Side-chain edits in a minibinder against a tryptophan synthase subunit beta like protein

The target was the tryptophan synthase subunit beta like protein from Piscirickettsiaceae.

Target sequence: MIYIKRNDNNEIEDILFSSQPGYTQSSLFEPEIKAFLENTQNDELIKKVLTNLDLEMVRVIEDMVNLMVEKGLILFTDLPEPVQNKLLFKRSLRKSLNIEHSLIDEEETLNF

Starting binder sequence: MIKKEIKFLKKAIKESDPEYRENYELSLEVFETVERKNKGKDKELDSIFEAYFEVFKYQFDLLLILKKRQ

Structure prediction before any mutation:
Amino acid sequence: MIYIKRNDNNEIEDILFSSQPGYTQSSLFEPEIKAFLENTQNDELIKKVLTNLDLEMVRVIEDMVNLMVEKGLILFTDLPEPVQNKLLFKRSLRKSLNIEHSLIDEEETLNF
Amino acid sequence: MIKKEIKFLKKAIKESDPEYRENYELSLEVFETVERKNKGKDKELDSIFEAYFEVFKYQFDLLLILKKRQ
């Protein structure tokens, strides 16, 4: 999730992706956060958000594939082989970034 | 269920910078596979997949903002 800092006028001043003193947890999907990003001149912050969203897209794609396989809409092997390899690689990369959480994902990835 | 999502993904691939294009391409391949394997449709599943698309749309909107400033 994200963490926001507000100024004395209760306006958004900064967004981070890790907890820090003076920051409150929020979501990128809150309308106020989206409006802030659409109007800010801080292109570096927008780029940081884009990088975070790109990582979220990997997780979203994996969740969609798992759901489709679970519902019987496809088999993982129905996907073109290059697609299968990319999904397996991206899963491995995500586990490397979240080593402490990888045990939960191993049980579900057996159907990948 | 799927024509709107495929149309969006094709647009996003065409208009995104190369560094953000891979995840859209991957998603397109998945949805095209689902379409081929399921000639009937699961309209009740469209709302589930639409929620997953919120991330894709959000990223695309931000990419367009940065592109307009170049």

All structures, and every verdict on whether an edit strengthened, weakened or maintained binding, were computed rather than measured.

The first variant applied N23V/Y52I/L66M to the starting design, the initial reference. In binder helix 2, N23 hydrogen-bonded to the side chain and backbone of target D54 and touched M57 and I61. In helix 3, Y52 lay against target V60, D63 and M64, and L66 against target D43, I46, K47 and L50. The variant was predicted to bind more weakly. V23 touched only target M57, I52 lost target D63, and M66 lost target L50. A valine side chain cannot form hydrogen bonds, a plausible cost, although no edit was tested alone.

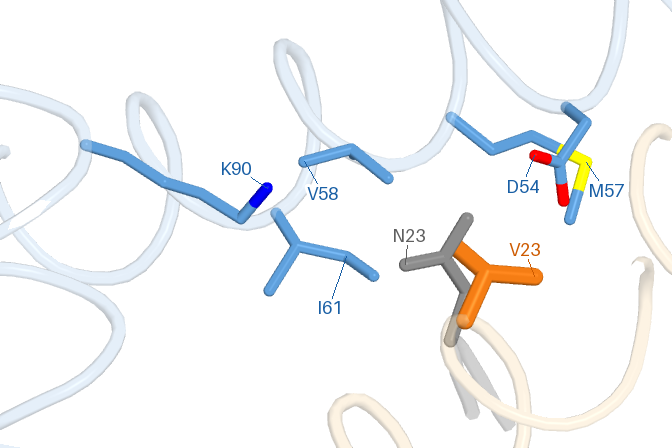
N23V near target D54, M57 and I61, with the old side chain gray, the new one orange and target residues blue. In every panel, a dashed line is a polar contact in that particular model; some don't hold up in repeat predictions, and the text doesn't count them.

E54W/F56R changed two helix 3 residues: E54 touched target F29, and F56 sat among target M57, V60, I61 and M64. The pair was predicted to be neutral and was not kept. W54 still met target F29, while R56 retained only target M57. The contacts did not explain why so much nonpolar packing could be given up.

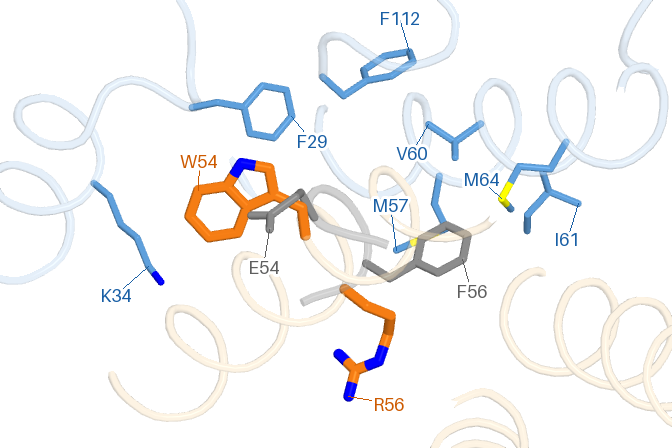
E54W/F56R with target F29, M57, V60, I61 and M64.

Y20W/N23W/I65M replaced the binder's N23 along with Y20, which touched target L50, and I65, which touched target E38. The modelled interaction got weaker. W20 had no lasting contact, and W23 kept a hydrogen bond to target D54 but lost the one to its backbone. These losses may have outweighed the added reach of M65 to target L37 and I46.

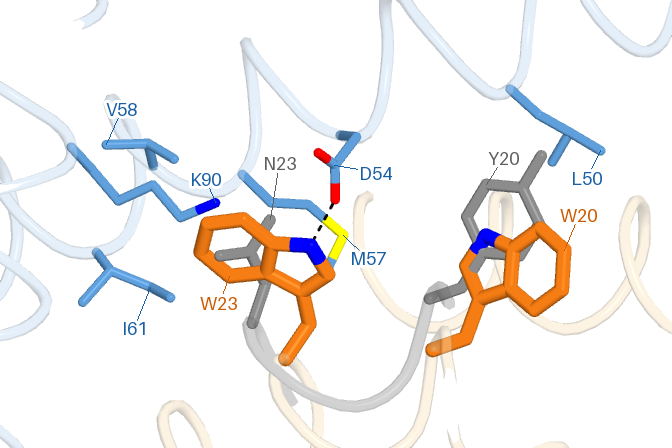
Y20W/N23W with target L50, D54, M57, V58 and I61.

L63M altered a helix 3 leucine resting on target L50. Predicted affinity was essentially unchanged, and the reference stood. Methionine met the same residue, so its longer chain apparently offered little.

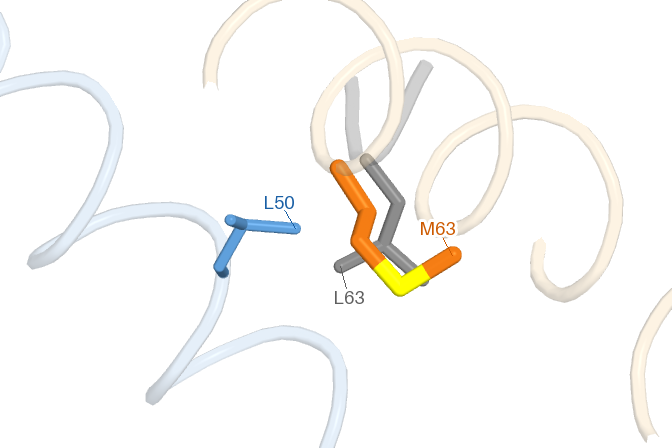
L63M beside target L50.

K57E/Y58L/Q59H changed consecutive residues of helix 3. K57 had no stable partner, Y58 hydrogen-bonded to the backbone of target L28 and touched L28, F29, K34 and L37, and Q59 lay against target L53 and M57. This variant came out ahead in the prediction and became the reference. E57 remained unengaged, while L58 gave up the hydrogen bond and settled against target L28, F29 and L53. H59 kept the glutamine's partners and added target L50 and a hydrogen bond to target D54. Leucine's fit to a nonpolar patch or histidine's combination of packing and polar bonding could have been responsible.

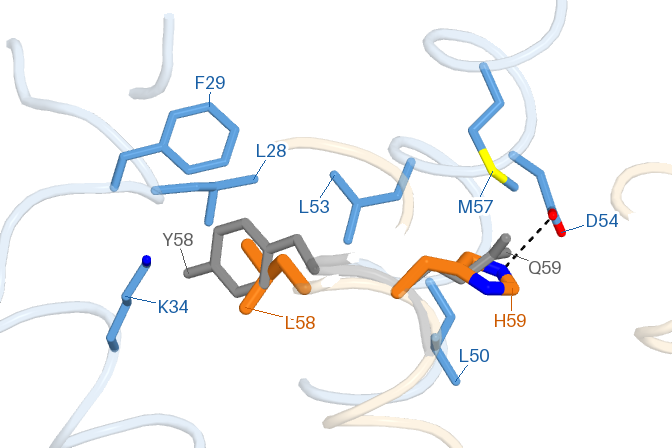
Y58L/Q59H with target L28, F29, L50, L53 and D54.

V34L lengthened a side chain late in helix 2 that touched target M68. The edit was predicted to be beneficial and was carried forward. L34 reached target L73 as well as M68, suggesting that one extra carbon filled this hydrophobic site more fully.

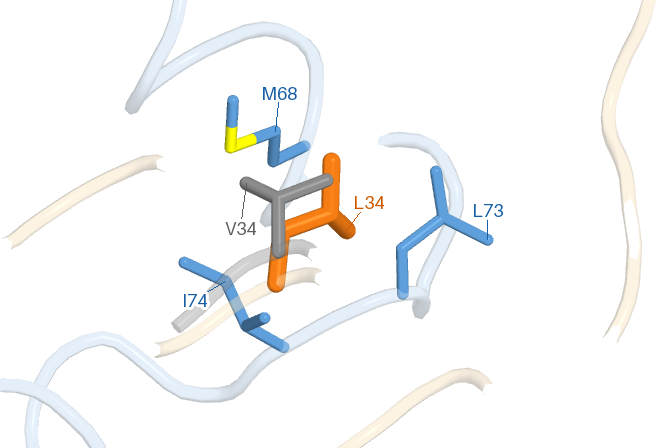
V34L with target M68, L73 and I74.

In L26I/L63V, the helix 2 leucine had contacted target I61, V83, K86, L87 and K90, and the helix 3 leucine target L50. The variant was predicted to bind more tightly and became the reference. I26 kept all those partners except V83, and V63 still met target L50. With no new contacts, the reason for the gain was unclear.

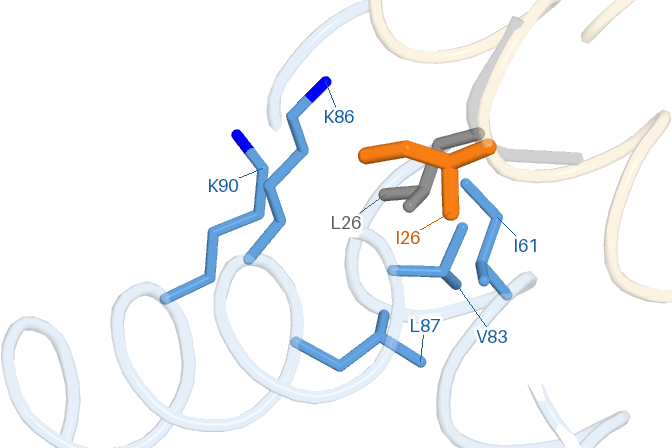
L26I among target I61, V83, K86, L87 and K90.

S27I/L34F/F56W enlarged three binder residues. S27 only grazed target I61, L34 touched target M68, L73 and I74, and F56 touched target M57, V60 and I61. The modelled interaction became much weaker. I27 rested on target I61 and W56 kept the old partners, but F34 lost target I74, and binder V30 parted from target M68 and L79. The combined bulk may have pushed helix 2 out of register.

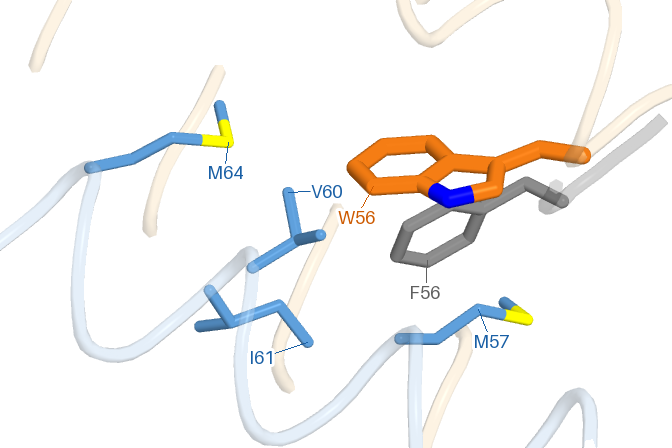
F56W with target M57, V60, I61 and M64.

I48Y/E50K edited helix 3, where I48 touched target L67 and E50 had no persistent contact. The prediction put it level with the reference, which stayed. K50 found no partner. Y48 added target D63 and M64, but binder N23 and I26 both lost target I61, perhaps offsetting that gain.

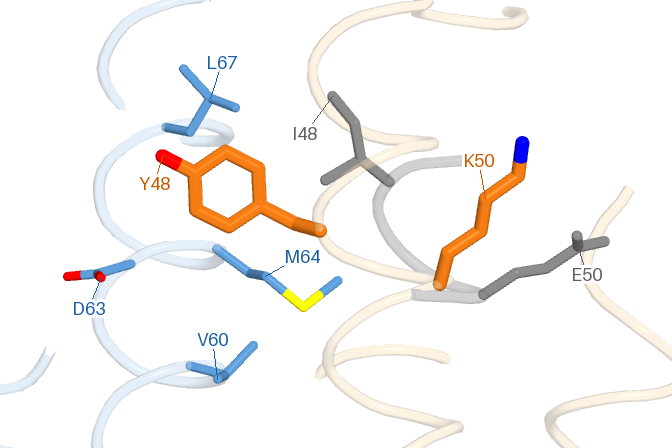
I48Y/E50K with target D63, M64 and L67.

I48Y/D61F paired the same replacement beside target L67 with an edit to binder D61, which lacked a regular partner. This too was predicted to be neutral and was set aside. Y48 behaved as before, and F61 touched target E38, a charged residue with little to offer a nonpolar ring.

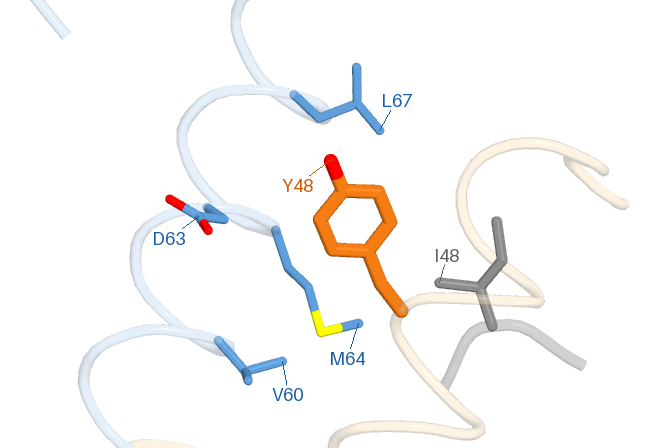
I48Y near target V60, D63, M64 and L67.

D42L/V55L/L66Y involved a loop aspartate salt-bridged to target K71, a valine on target F29, and the leucine against target D43, I46, K47 and L50. The edits were expected to reduce affinity. L42 made no lasting contact, L55 shifted to target E56, M57 and V60, and Y66 lost target D43. Removing the charge pair was one likely cost, though the altered packing could also have mattered.

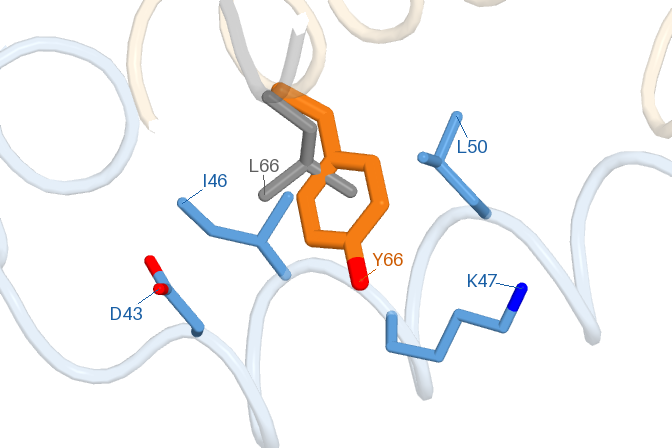
L66Y with target D43, I46, K47 and L50.

I48V/R69N shortened the isoleucine on target L67 and an arginine near the end of helix 3. R69 formed a salt bridge with target D43, hydrogen-bonded to the backbone of target T40 and touched target Q41. The modelled interaction held steady, leaving the reference in place. V48 met target M64, and N69 hydrogen-bonded to both target D43 and the T40 backbone. A neutral donor could apparently stand in for the charged one.

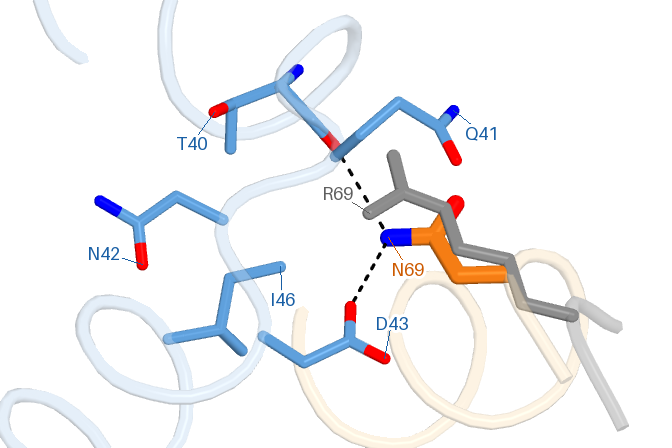
R69N near target T40, Q41 and D43.

E22Q/R69E changed that same arginine and a helix 2 glutamate salt-bridged to target K90. The variant came out far behind in the prediction. Q22 hydrogen-bonded to target K86 instead, while E69 lost the arginine's contacts and placed a negative charge beside target D43. Two broken salt bridges and a new repulsion probably contributed, and binder V30 and F31 also lost their hold on target M68.

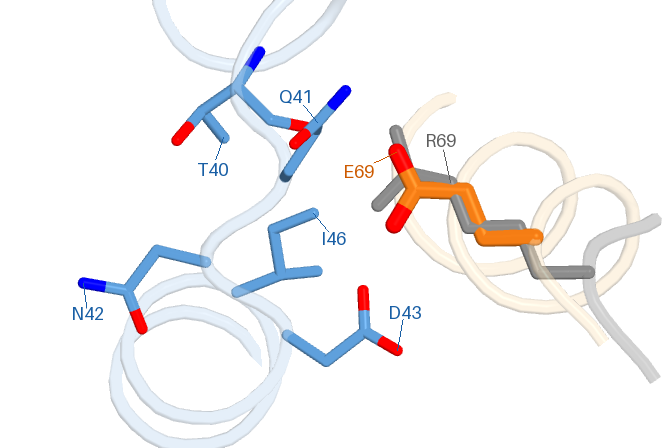
R69E near target T40, Q41 and D43.

N23H/T33E/L34W lay entirely in helix 2. N23 hydrogen-bonded to target D54, T33 touched target D78 and L79, and L34 touched target M68, L73 and I74. The combination was predicted to be deleterious. H23 exchanged the D54 bonds for one to the backbone of target M57, E33 brought like charge close to target D78, and W34 kept only target M68. Any of these could have been costly.

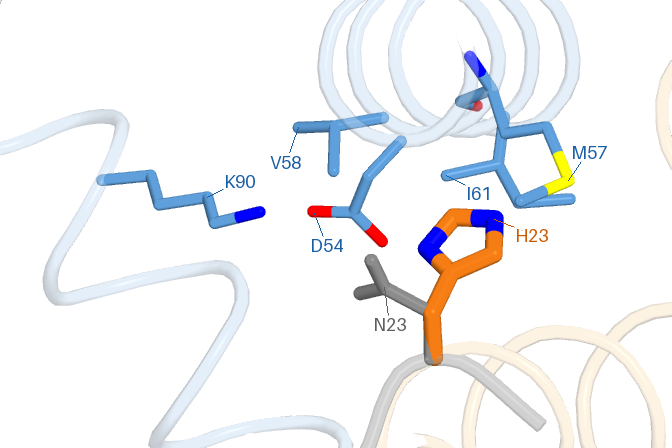
N23H with target D54, M57, V58 and I61.

A51D introduced a charge at a helix 3 position with no consistent target contact. It was expected to leave affinity about the same and was not adopted. The aspartate also had no partner, which probably explained the indifference.

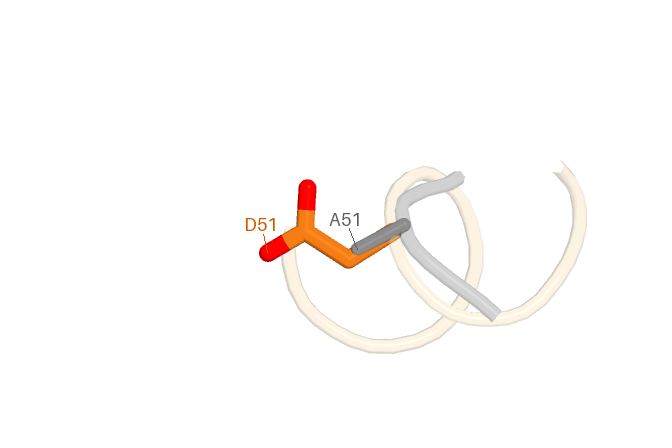
A51D on the binder, with no target residue near enough to draw.

L34Y/I48F put aromatic rings in place of the leucine on target M68, L73 and I74 and the isoleucine on target L67. The variant was predicted to bind about as tightly as the reference, which was retained. Y34 lost target I74, whereas F48 added target D63 and M64. The effects may have cancelled, or both may have been small.

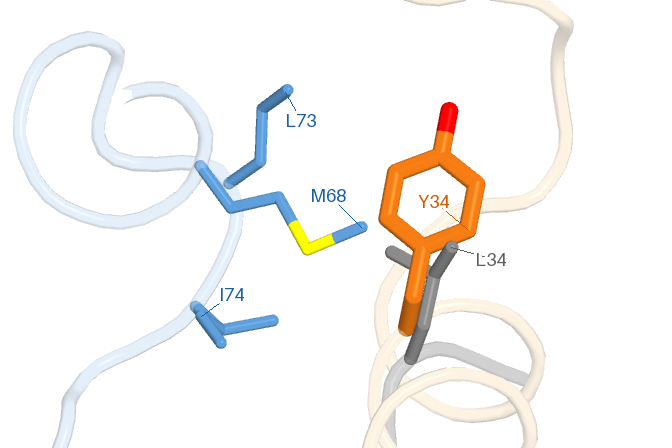
L34Y with target M68, L73 and I74.

L45I/L58M replaced two helix 3 leucines, the first against target L67, K71 and L73 and the second against target L28, F29 and L53. Weaker binding was predicted. I45 traded target K71 for M68, and M58 added target K34. Elsewhere, binder F31, L34 and F53 lost target M68, I74 and M64, respectively, suggesting that changed side-chain shapes disturbed the surrounding packing.

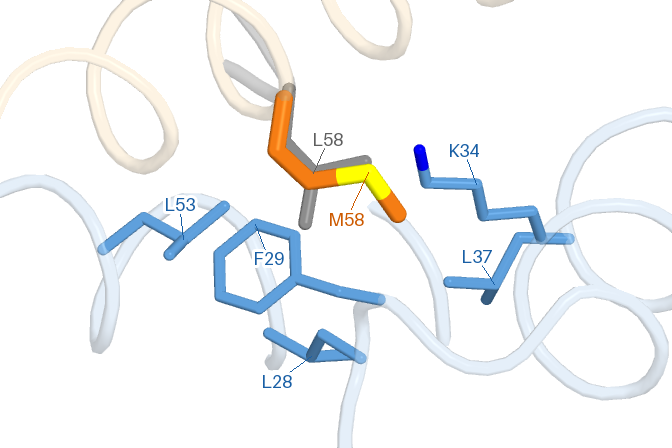
L58M with target L28, F29, K34 and L53.

The best design overall therefore carried L26I/V34L/K57E/Y58L/Q59H/L63V. It was predicted to bind far more tightly than the starting design, with a confidently modelled interface.

Final binder sequence: MIKKEIKFLKKAIKESDPEYRENYEISLEVFETLERKNKGKDKELDSIFEAYFEVFELHFDLVLILKKRQ

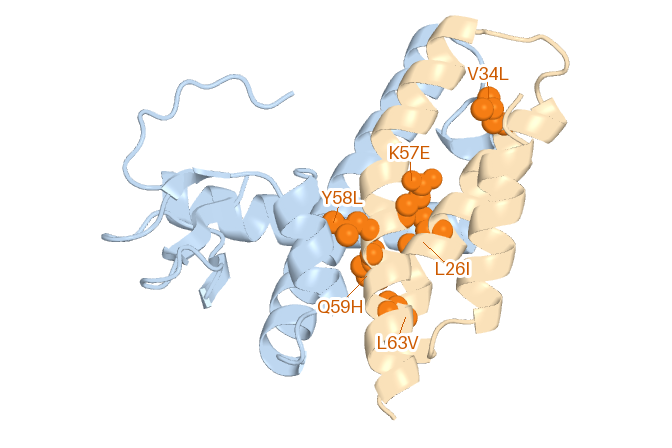
The final complex, with the target pale blue, the binder pale orange and side chains that differ from the start as orange spheres.

The predictions favored a binder whose helices 2 and 3 presented a long nonpolar face. Binder I26, V30, F31, L34, F49, Y52 and F56 covered the target surface around I61, M64 and M68, while binder L58, L62, V63 and L66 covered the region around target F29 and L50. Moderate aliphatic side chains did well. Leucine at 34 was the only gain isolated to one edit; I26 with V63, and L58 with E57 and H59, were favored as groups. Binder positions 48, 50, 51 and 61 accepted the changes tried without predicted benefit.

The predictions also favored keeping the polar partners: asparagine at binder position 23 for target D54, acidic residues at 22 and 42 for target K90 and K71, and a hydrogen-bond donor at 69 for target T40 and D43. They disfavored acidic side chains next to target D43 or D78, simultaneous enlargement of binder positions 27, 34 and 56, and the combinations that replaced binder L66 or both L45 and L58. These preferences were inferred from grouped edits, so the share of each residue remained uncertain.